The target is ribonuclease P/MRP protein subunit POP5: MVRFKHRYLLCELVSEDARCRLSLDDRVLGGLVRDTIARVHGAFGAAACSVGFAVRYLNAYTGVVLLRCRKDFYQLVWSALPFITYLENKGHRYPCFFNTLHVGGTIRTCQKFLIQYNRRQLLILLQNCTDEGEREAIKKSVSRSCLLDREPVEELSDSAGEEVAEAME

The starting binder is a nanobody: QVQLVESGGGLVQPGGSLRLSCAASGFTIGDSYMTWVRQAPGKGPEWIAVIDDDGETARTDSTKGRFTISRDNAKNTLYLQMTSLKPEDTALYYCAKFDYERYRWGYRGPGTQVTVSS

Co-folded model of the target and the binder:
């Protein structure tokens, strides 16, 4: 039986000001998360989280983030995220917070969750909206999320036997 | 009973190499997360490298790739290969085992001193 050795934290980086994420990339975010783990859990906590940690997906426009962790230590990563309360961009600090949406064993199961989450969010937005043009804009915005950027490498070891080839739309 | 005993430290000139050993007893080293940590006088502990139960590793950026963790499961022994040693590497080096019951690095050895000096 193949054991899932990783956990994936599907998160949404929430801010009122979209400029928060303008300079954010995988390296910057990964460094911030690692530094925060060291601050919250100390050097030994940082050591525990070091193997297998990666930013597997970041959409700076939507704030969707996927963090890979080892299964034994994902809770140390998860518990550090609330201590990230701002991002810096060009010397300005923008308030933000991480909202962890789902913890999954594979990228595919996180993608399935994100599809369902987006459908629920779309329904909420449509219930509060009476303008037909705005309704179509909301539908288009929600349908553009995709965690699978078609990188085949390390995902094969984590998702063998449960693959769904269909892209979200 | 978990025991860890480090060896292989000593005085070395800058640019030199050392291989540290950590002999483990009371558990199987290949089933555990193991780490090397150093502590210089007047400073807090600094983790150097980690090896997991699958043999995958990570190392701290501060040593700039000069230090490599490895193990020999047949000898139940953990290693740290140190190269291009610098005076700032002078510290007490010790190994540690992760304690899953207490969810912390709960077992460590007494350490071996590494001194890098001309």
């Amino acid at each position: 039986m193949v054991r899932f050795k990783h956990r994936y934290l599907l998160c949404e980086l929430v801010s009122e000001d979209a400029r928060c994420r303008l300079s954010l990339d995988d390296r910057v975010l990964g460094g911030l998360v690692r530094d925060t783990i060291a601050r919250v859990h100390g050097a030994f906590g940082a050591a525990a989280c070091s193997v297998g940690f990666a930013v597997r997906y970041l959409n700076a426009y939507t704030g969707v983030v996927l963090l890979r962790c080892r299964k034994d230590f994902y809770q140390l990563v998860w518990s550090a995220l609330p201590f990230i309360t701002y991002l810096e961009n060009k010397g300005h600090r923008y308030p933000c917070f991480f909202n962890t949406l789902h913890v999954g064993g594979t990228i595919r199961t996180c993608q399935k969750f994100l599809i369902q989450y987006n459908r629920r969010q779309l329904l909420i937005l449509l219930q509060n909206c009476t303008d037909e043009g705005e309704r179509e804009a909301i539908k288009k915005s929600v349908s553009r999320s995709c965690l699978l950027d078609r990188e085949p490498v390390e995902e094969l070891s984590d998702s063998a036997g449960e693959e769904v080839a269909e892209a979200m739309e | 009973q978990v025991q860890l005993v480090e060896s292989g430290g000593g005085l070395v000139q800058p640019g030199g190499s050392l291989r540290l050993s950590c002999a483990a007893s009371g558990f199987t080293i290949g089933d555990s997360y193991m780490t090397w940590v150093r502590q210089a006088p007047g400073k807090g502990p600094e983790w150097i490298a980690v090896i997991d139960d699958d043999g995958e590793t990570a190392r701290t950026d501060s040593t700039k790739g000069r230090f490599t963790i490895s193990r020999d499961n047949a000898k139940n022994t953990l290693y740290l290969q140190m190269t291009s040693l610098k005076p700032e590497d002078t510290a007490l080096y010790y190994c540690a085992k992760f304690d899953y019951e207490r969810y912390r690095w709960g077992y460590r050895g007494p350490g071996t001193q590494v001194t890098v000096s001309s």

The site on POP5 combines a nonpolar patch, including Phe44, Ala47, Ala48, Val51, Phe73 and Leu76, with the charged Lys5, Arg70 and Asp72. Residues are numbered sequentially along each chain, without an antibody scheme.

All structures and binding effects here are computed, not measured. Each variant makes swaps in the reference, the best binder so far, beginning with the starting nanobody.

## Lysine at 56

Glu56, in the binder's CDR2 loop, forms a salt bridge with the target's Lys5. Does lysine in its place do anything to binding?

Yes, it greatly weakens predicted binding. No reliable pose emerges, but the reversed charge probably turns attraction into repulsion.

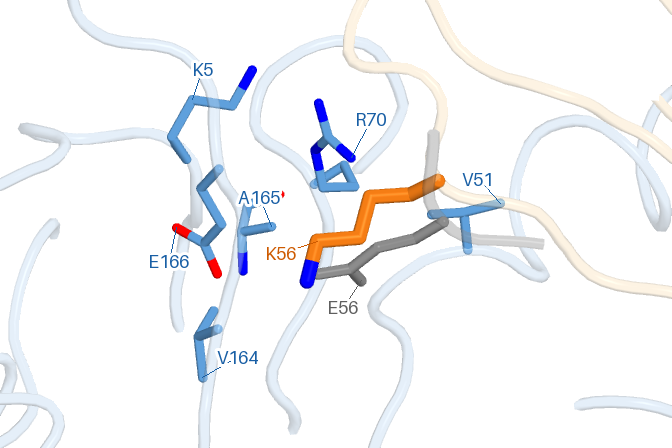
Lysine in place of Glu56, with the old side chain gray, the new one orange and target residues, including Lys5, Val51 and Arg70, blue. Here and below, any dashes link polar atoms that lie close in one sampled model; the description keeps to bonds found in a majority of the models.

## Phenylalanine at 105

Trp105, in CDR3, lies against the target's Phe44, Ala47 and Ala48 and hydrogen-bonds to the Phe44 backbone. Does phenylalanine in its place improve affinity?

No, predicted affinity is about steady, and the reference stays. The smaller ring still meets Phe44 and Ala48, which suggests that the hydrogen bond is dispensable.

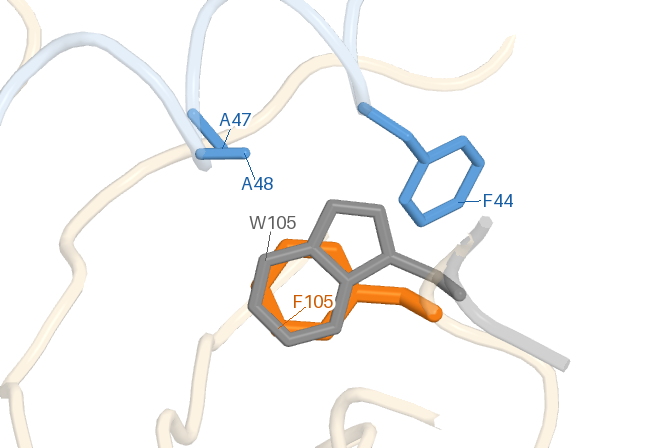
Phenylalanine in place of Trp105, with the target's Phe44, Ala47 and Ala48.

## Glutamate at 100

Tyr100, in CDR3, touches and hydrogen-bonds to the target's Asp72. What is the impact of glutamate in its place?

Strongly negative, the prediction says, with no dependable pose. In this reference, trading a hydrogen bond for a like charge may be the cost.

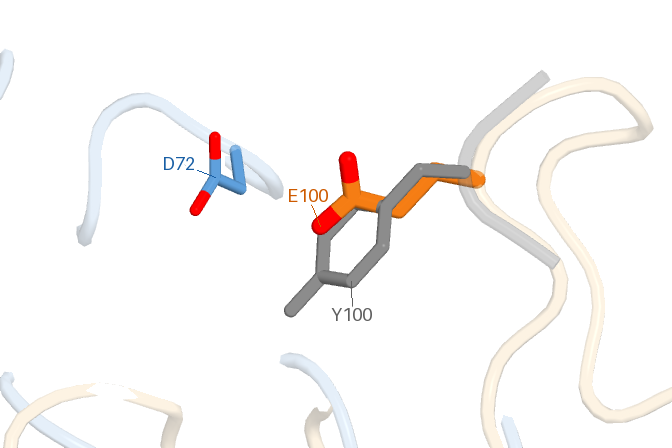
Glutamate in place of Tyr100, with the target's Asp72.

## Glutamate at 100, lysine at 104

Tyr100 bonds to the target's Asp72, while Arg104, also in CDR3, has no stable partner. Does glutamate in place of Tyr100, with lysine in place of Arg104, affect binding?

Yes, modelled binding is far weaker, and the pose is again uncertain. Glutamate alone does much the same, so it is the likelier cause.

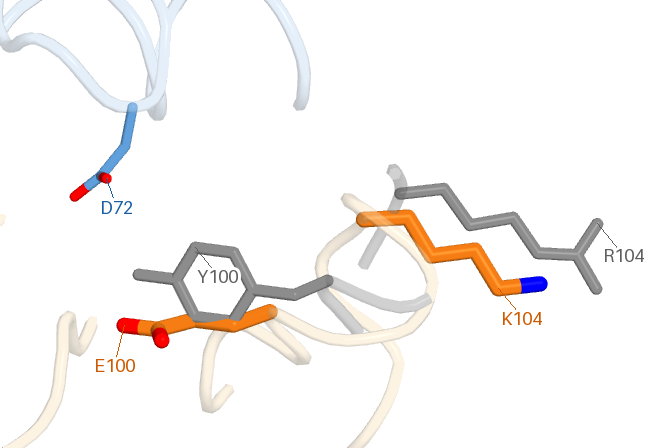
Glutamate in place of Tyr100 and lysine in place of Arg104, with the target's Asp72.

## Leucine at 98

Phe98, in CDR3, rests on the target's Phe73. Could leucine in its place raise affinity?

Yes, predicted affinity improves, and this becomes the reference. Leu98 reaches the target's Phe44 and Ala48 as well as Phe73, perhaps because a branched side chain fits better than a flat ring. The binder's Tyr33 gains a hydrogen bond to the target's Asp72, though some framework contacts are lost.

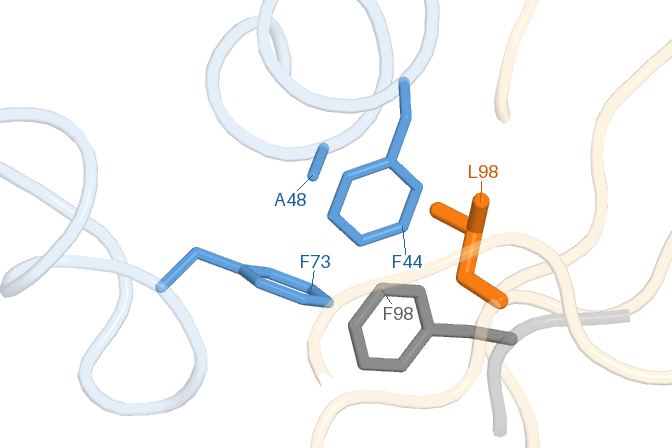
Leucine in place of Phe98, with the target's Phe44, Ala48 and Phe73.

## Lysine at 104

The binder's Arg104 now grazes the target's Phe44. How would you describe the impact of lysine in its place?

Positive, by computation, and the swap is carried forward. Lys104 makes no lasting contact, so the benefit may be indirect. Framework residues Val37 and Ala96 settle against Phe44, while the binder's Leu98 leaves the target's Phe73.

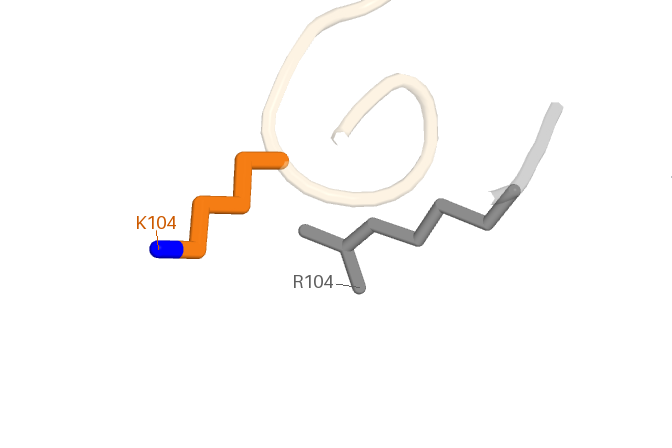
Lysine in place of Arg104, with the old binder laid onto the new pose and no target residue near enough to draw.

## Asparagine at 98

The binder's Leu98 now sits against the target's Phe44, Ala47 and Ala48. Does asparagine in its place matter?

Yes, it sharply weakens predicted binding, leaving no trustworthy pose. Asparagine is close to leucine in size, so its polarity is the likely problem on this greasy surface.

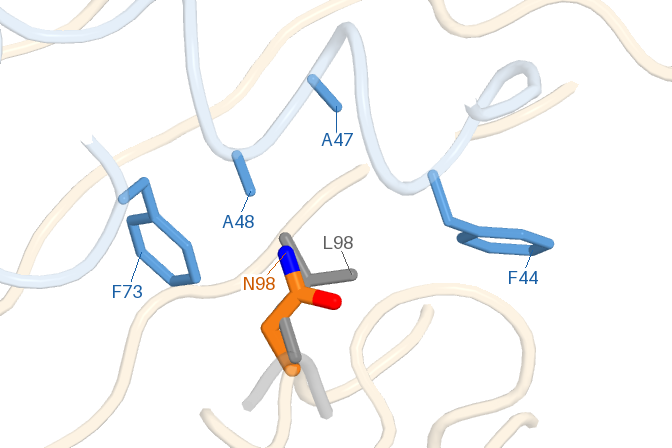
Asparagine in place of Leu98, with the target's Phe44, Ala47, Ala48 and Phe73.

## Asparagine at 56

The binder's Glu56 now forms salt bridges with both Lys5 and Arg70 of the target. Does asparagine in its place improve affinity?

No, computed affinity drops steeply. Asn56 only brushes the target's Val51 and Arg70. Both bridges are gone, suggesting that a shorter, neutral side chain cannot stand in for the acid.

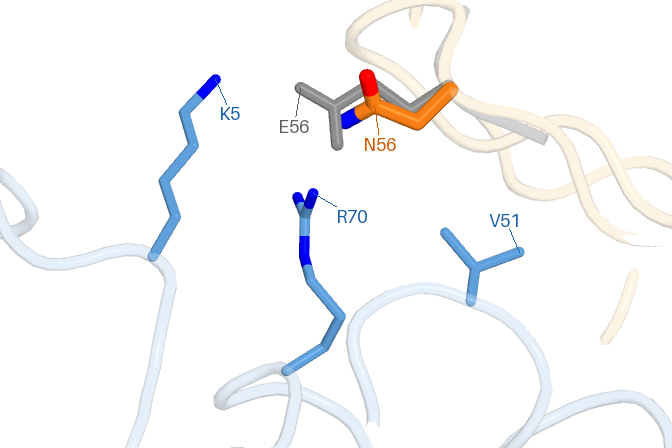
Asparagine in place of Glu56, with the target's Lys5, Val51 and Arg70.

## Aspartate at 98

What is the effect of aspartate in place of Leu98, which nestles against the target's Phe44, Ala47 and Ala48?

Very negative, as modelled. Asp98 keeps only a faint touch on Phe44. Burying a charge against nonpolar residues is probably costly.

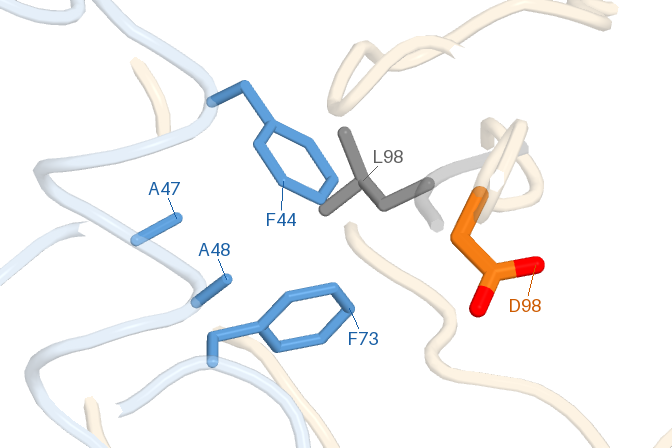
Aspartate in place of Leu98, with the target's Phe44, Ala47, Ala48 and Phe73.

## Lysine at 56, revisited

With Glu56 pairing with the target's Lys5 and Arg70, does lysine in its place change binding in this reference?

Yes, predicted binding is much weaker. Lys56 merely skims the target's Val51. As with asparagine, the lost salt bridges are the likely reason.

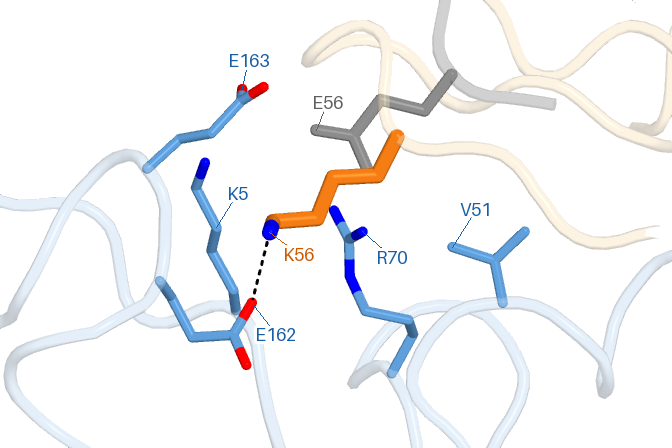
Lysine in place of Glu56, with target residues including Lys5, Val51 and Arg70.

## Asparagine at 99

Asp99, in CDR3, hardly reaches the target's Phe73. Would asparagine in its place improve affinity?

No, expected affinity drops. Asn99 has just a glancing contact with the target's Phe44, and such light contacts do not explain the loss.

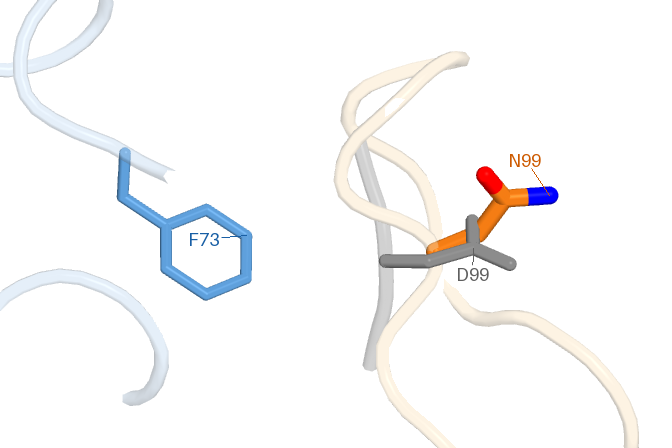
Asparagine in place of Asp99, with the target's Phe73.

## Isoleucine at 99, phenylalanine at 100

Asp99 grazes the target's Phe73, and Tyr100 now leans on its Leu76. What is the impact of isoleucine in place of Asp99 with phenylalanine in place of Tyr100?

Negative, according to the prediction. Ile99 still only grazes Phe73, while Phe100 meets both Phe73 and Leu76. Losing the aspartate may outweigh the added packing, but neither swap is tested alone.

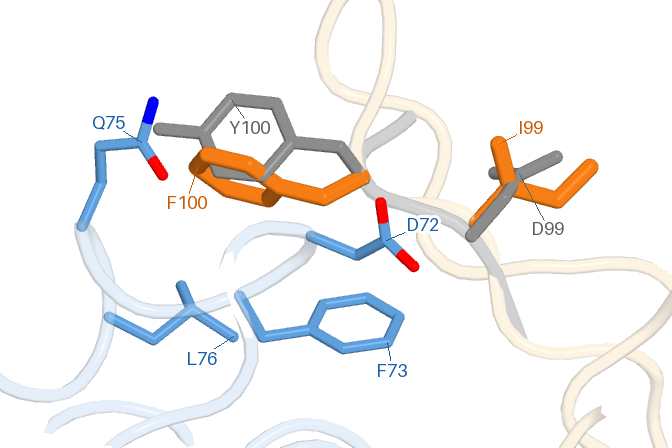
Isoleucine in place of Asp99 and phenylalanine in place of Tyr100, with the target's Asp72, Phe73, Gln75 and Leu76.

## Glutamate at 100, phenylalanine at 105

Tyr100 rests on the target's Leu76, and the binder's Trp105 now lacks a steady partner. Does glutamate in place of Tyr100, with phenylalanine in place of Trp105, do anything to binding?

Yes, it strengthens predicted binding, and both swaps enter the reference. Phe105 lies against the target's Ala43 and Phe44. Glu100 meets its Phe73 and, despite the like charge, Asp72. The binder's Tyr103 gains a hydrogen bond to the target's Gln75.

Neither swap can take the credit, and neither helps alone in the starting design. Tyr100 may be easier to replace here because it no longer bonds to Asp72.

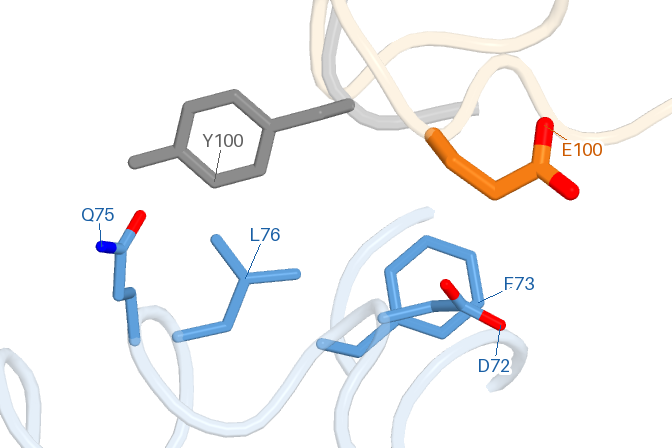
Glutamate in place of Tyr100, with the target's Asp72, Phe73, Gln75 and Leu76.

## Glycines at 103 and 104

In CDR3, Tyr103 contacts the target's Phe44, Phe73, Leu76 and Gln75, while Lys104 brushes Phe44. Does glycine in place of both Tyr103 and Lys104 improve affinity?

No, predicted affinity falls a long way, and no pose is convincing. Removing the ring and loosening the loop could both contribute.

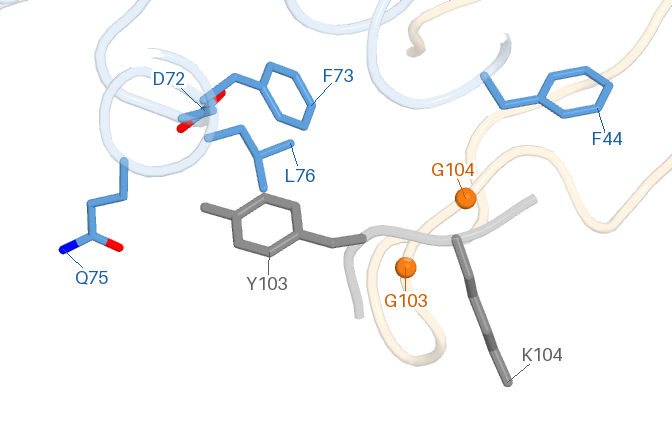
Glycines in place of Tyr103 and Lys104, with the target's Phe44, Asp72, Phe73, Gln75 and Leu76.

## Arginine at 52

Asp52, in CDR2, touches the target's Val51 and forms a salt bridge with its Arg70. How does arginine in place of Asp52 affect binding?

The computed effect is strongly negative, with no settled pose. A long, positive side chain probably crowds and repels Arg70.

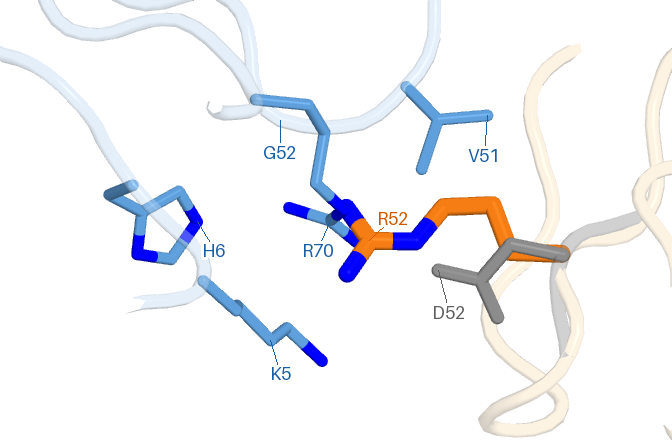
Arginine in place of Asp52, laid onto the earlier design's pose, with target residues including Lys5, Val51 and Arg70.

## Asparagine at 99, revisited

The binder's Asp99 now lightly touches the target's Phe44 and Phe73. Does asparagine in its place make any difference?

Yes, it weakens modelled binding. Asn99 grazes Phe73, while the binder's Leu98 and Tyr103 lose their hold on that ring. The aspartate may help shape CDR3 for its neighbours.

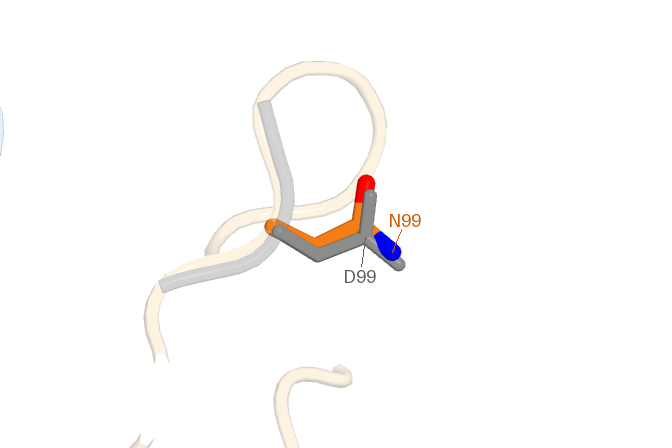
Asparagine in place of Asp99, with no target residue near enough to draw.

## What POP5 wants from a binder

The best design carries Leu98, Glu100, Lys104 and Phe105. It has a confidently modelled interface and is predicted to bind far better than the start.

Its sequence is: QVQLVESGGGLVQPGGSLRLSCAASGFTIGDSYMTWVRQAPGKGPEWIAVIDDDGETARTDSTKGRFTISRDNAKNTLYLQMTSLKPEDTALYYCAKLDEERYKFGYRGPGTQVTVSS

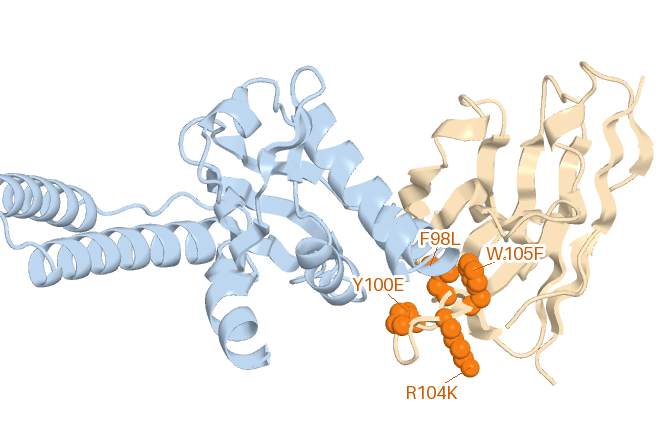
The whole final complex, with the target pale blue, the binder pale orange and the side chains that differ from the start as orange spheres.

The predictions favor acidic side chains at binder positions 52 and 56, facing the target's Lys5 and Arg70. Over the patch around the target's Phe44 and Phe73, they favor leucine at 98, an aromatic ring at 105 and probably tyrosine at 103. They also prefer aspartate at 99, and lysine over arginine at 104, though neither makes much contact. Glutamate at 100 is favored only alongside the other three retained swaps.

They argue against positive charge at 52 or 56, a neutral amide at 56, polar side chains at 98, and paired glycines at 103 and 104.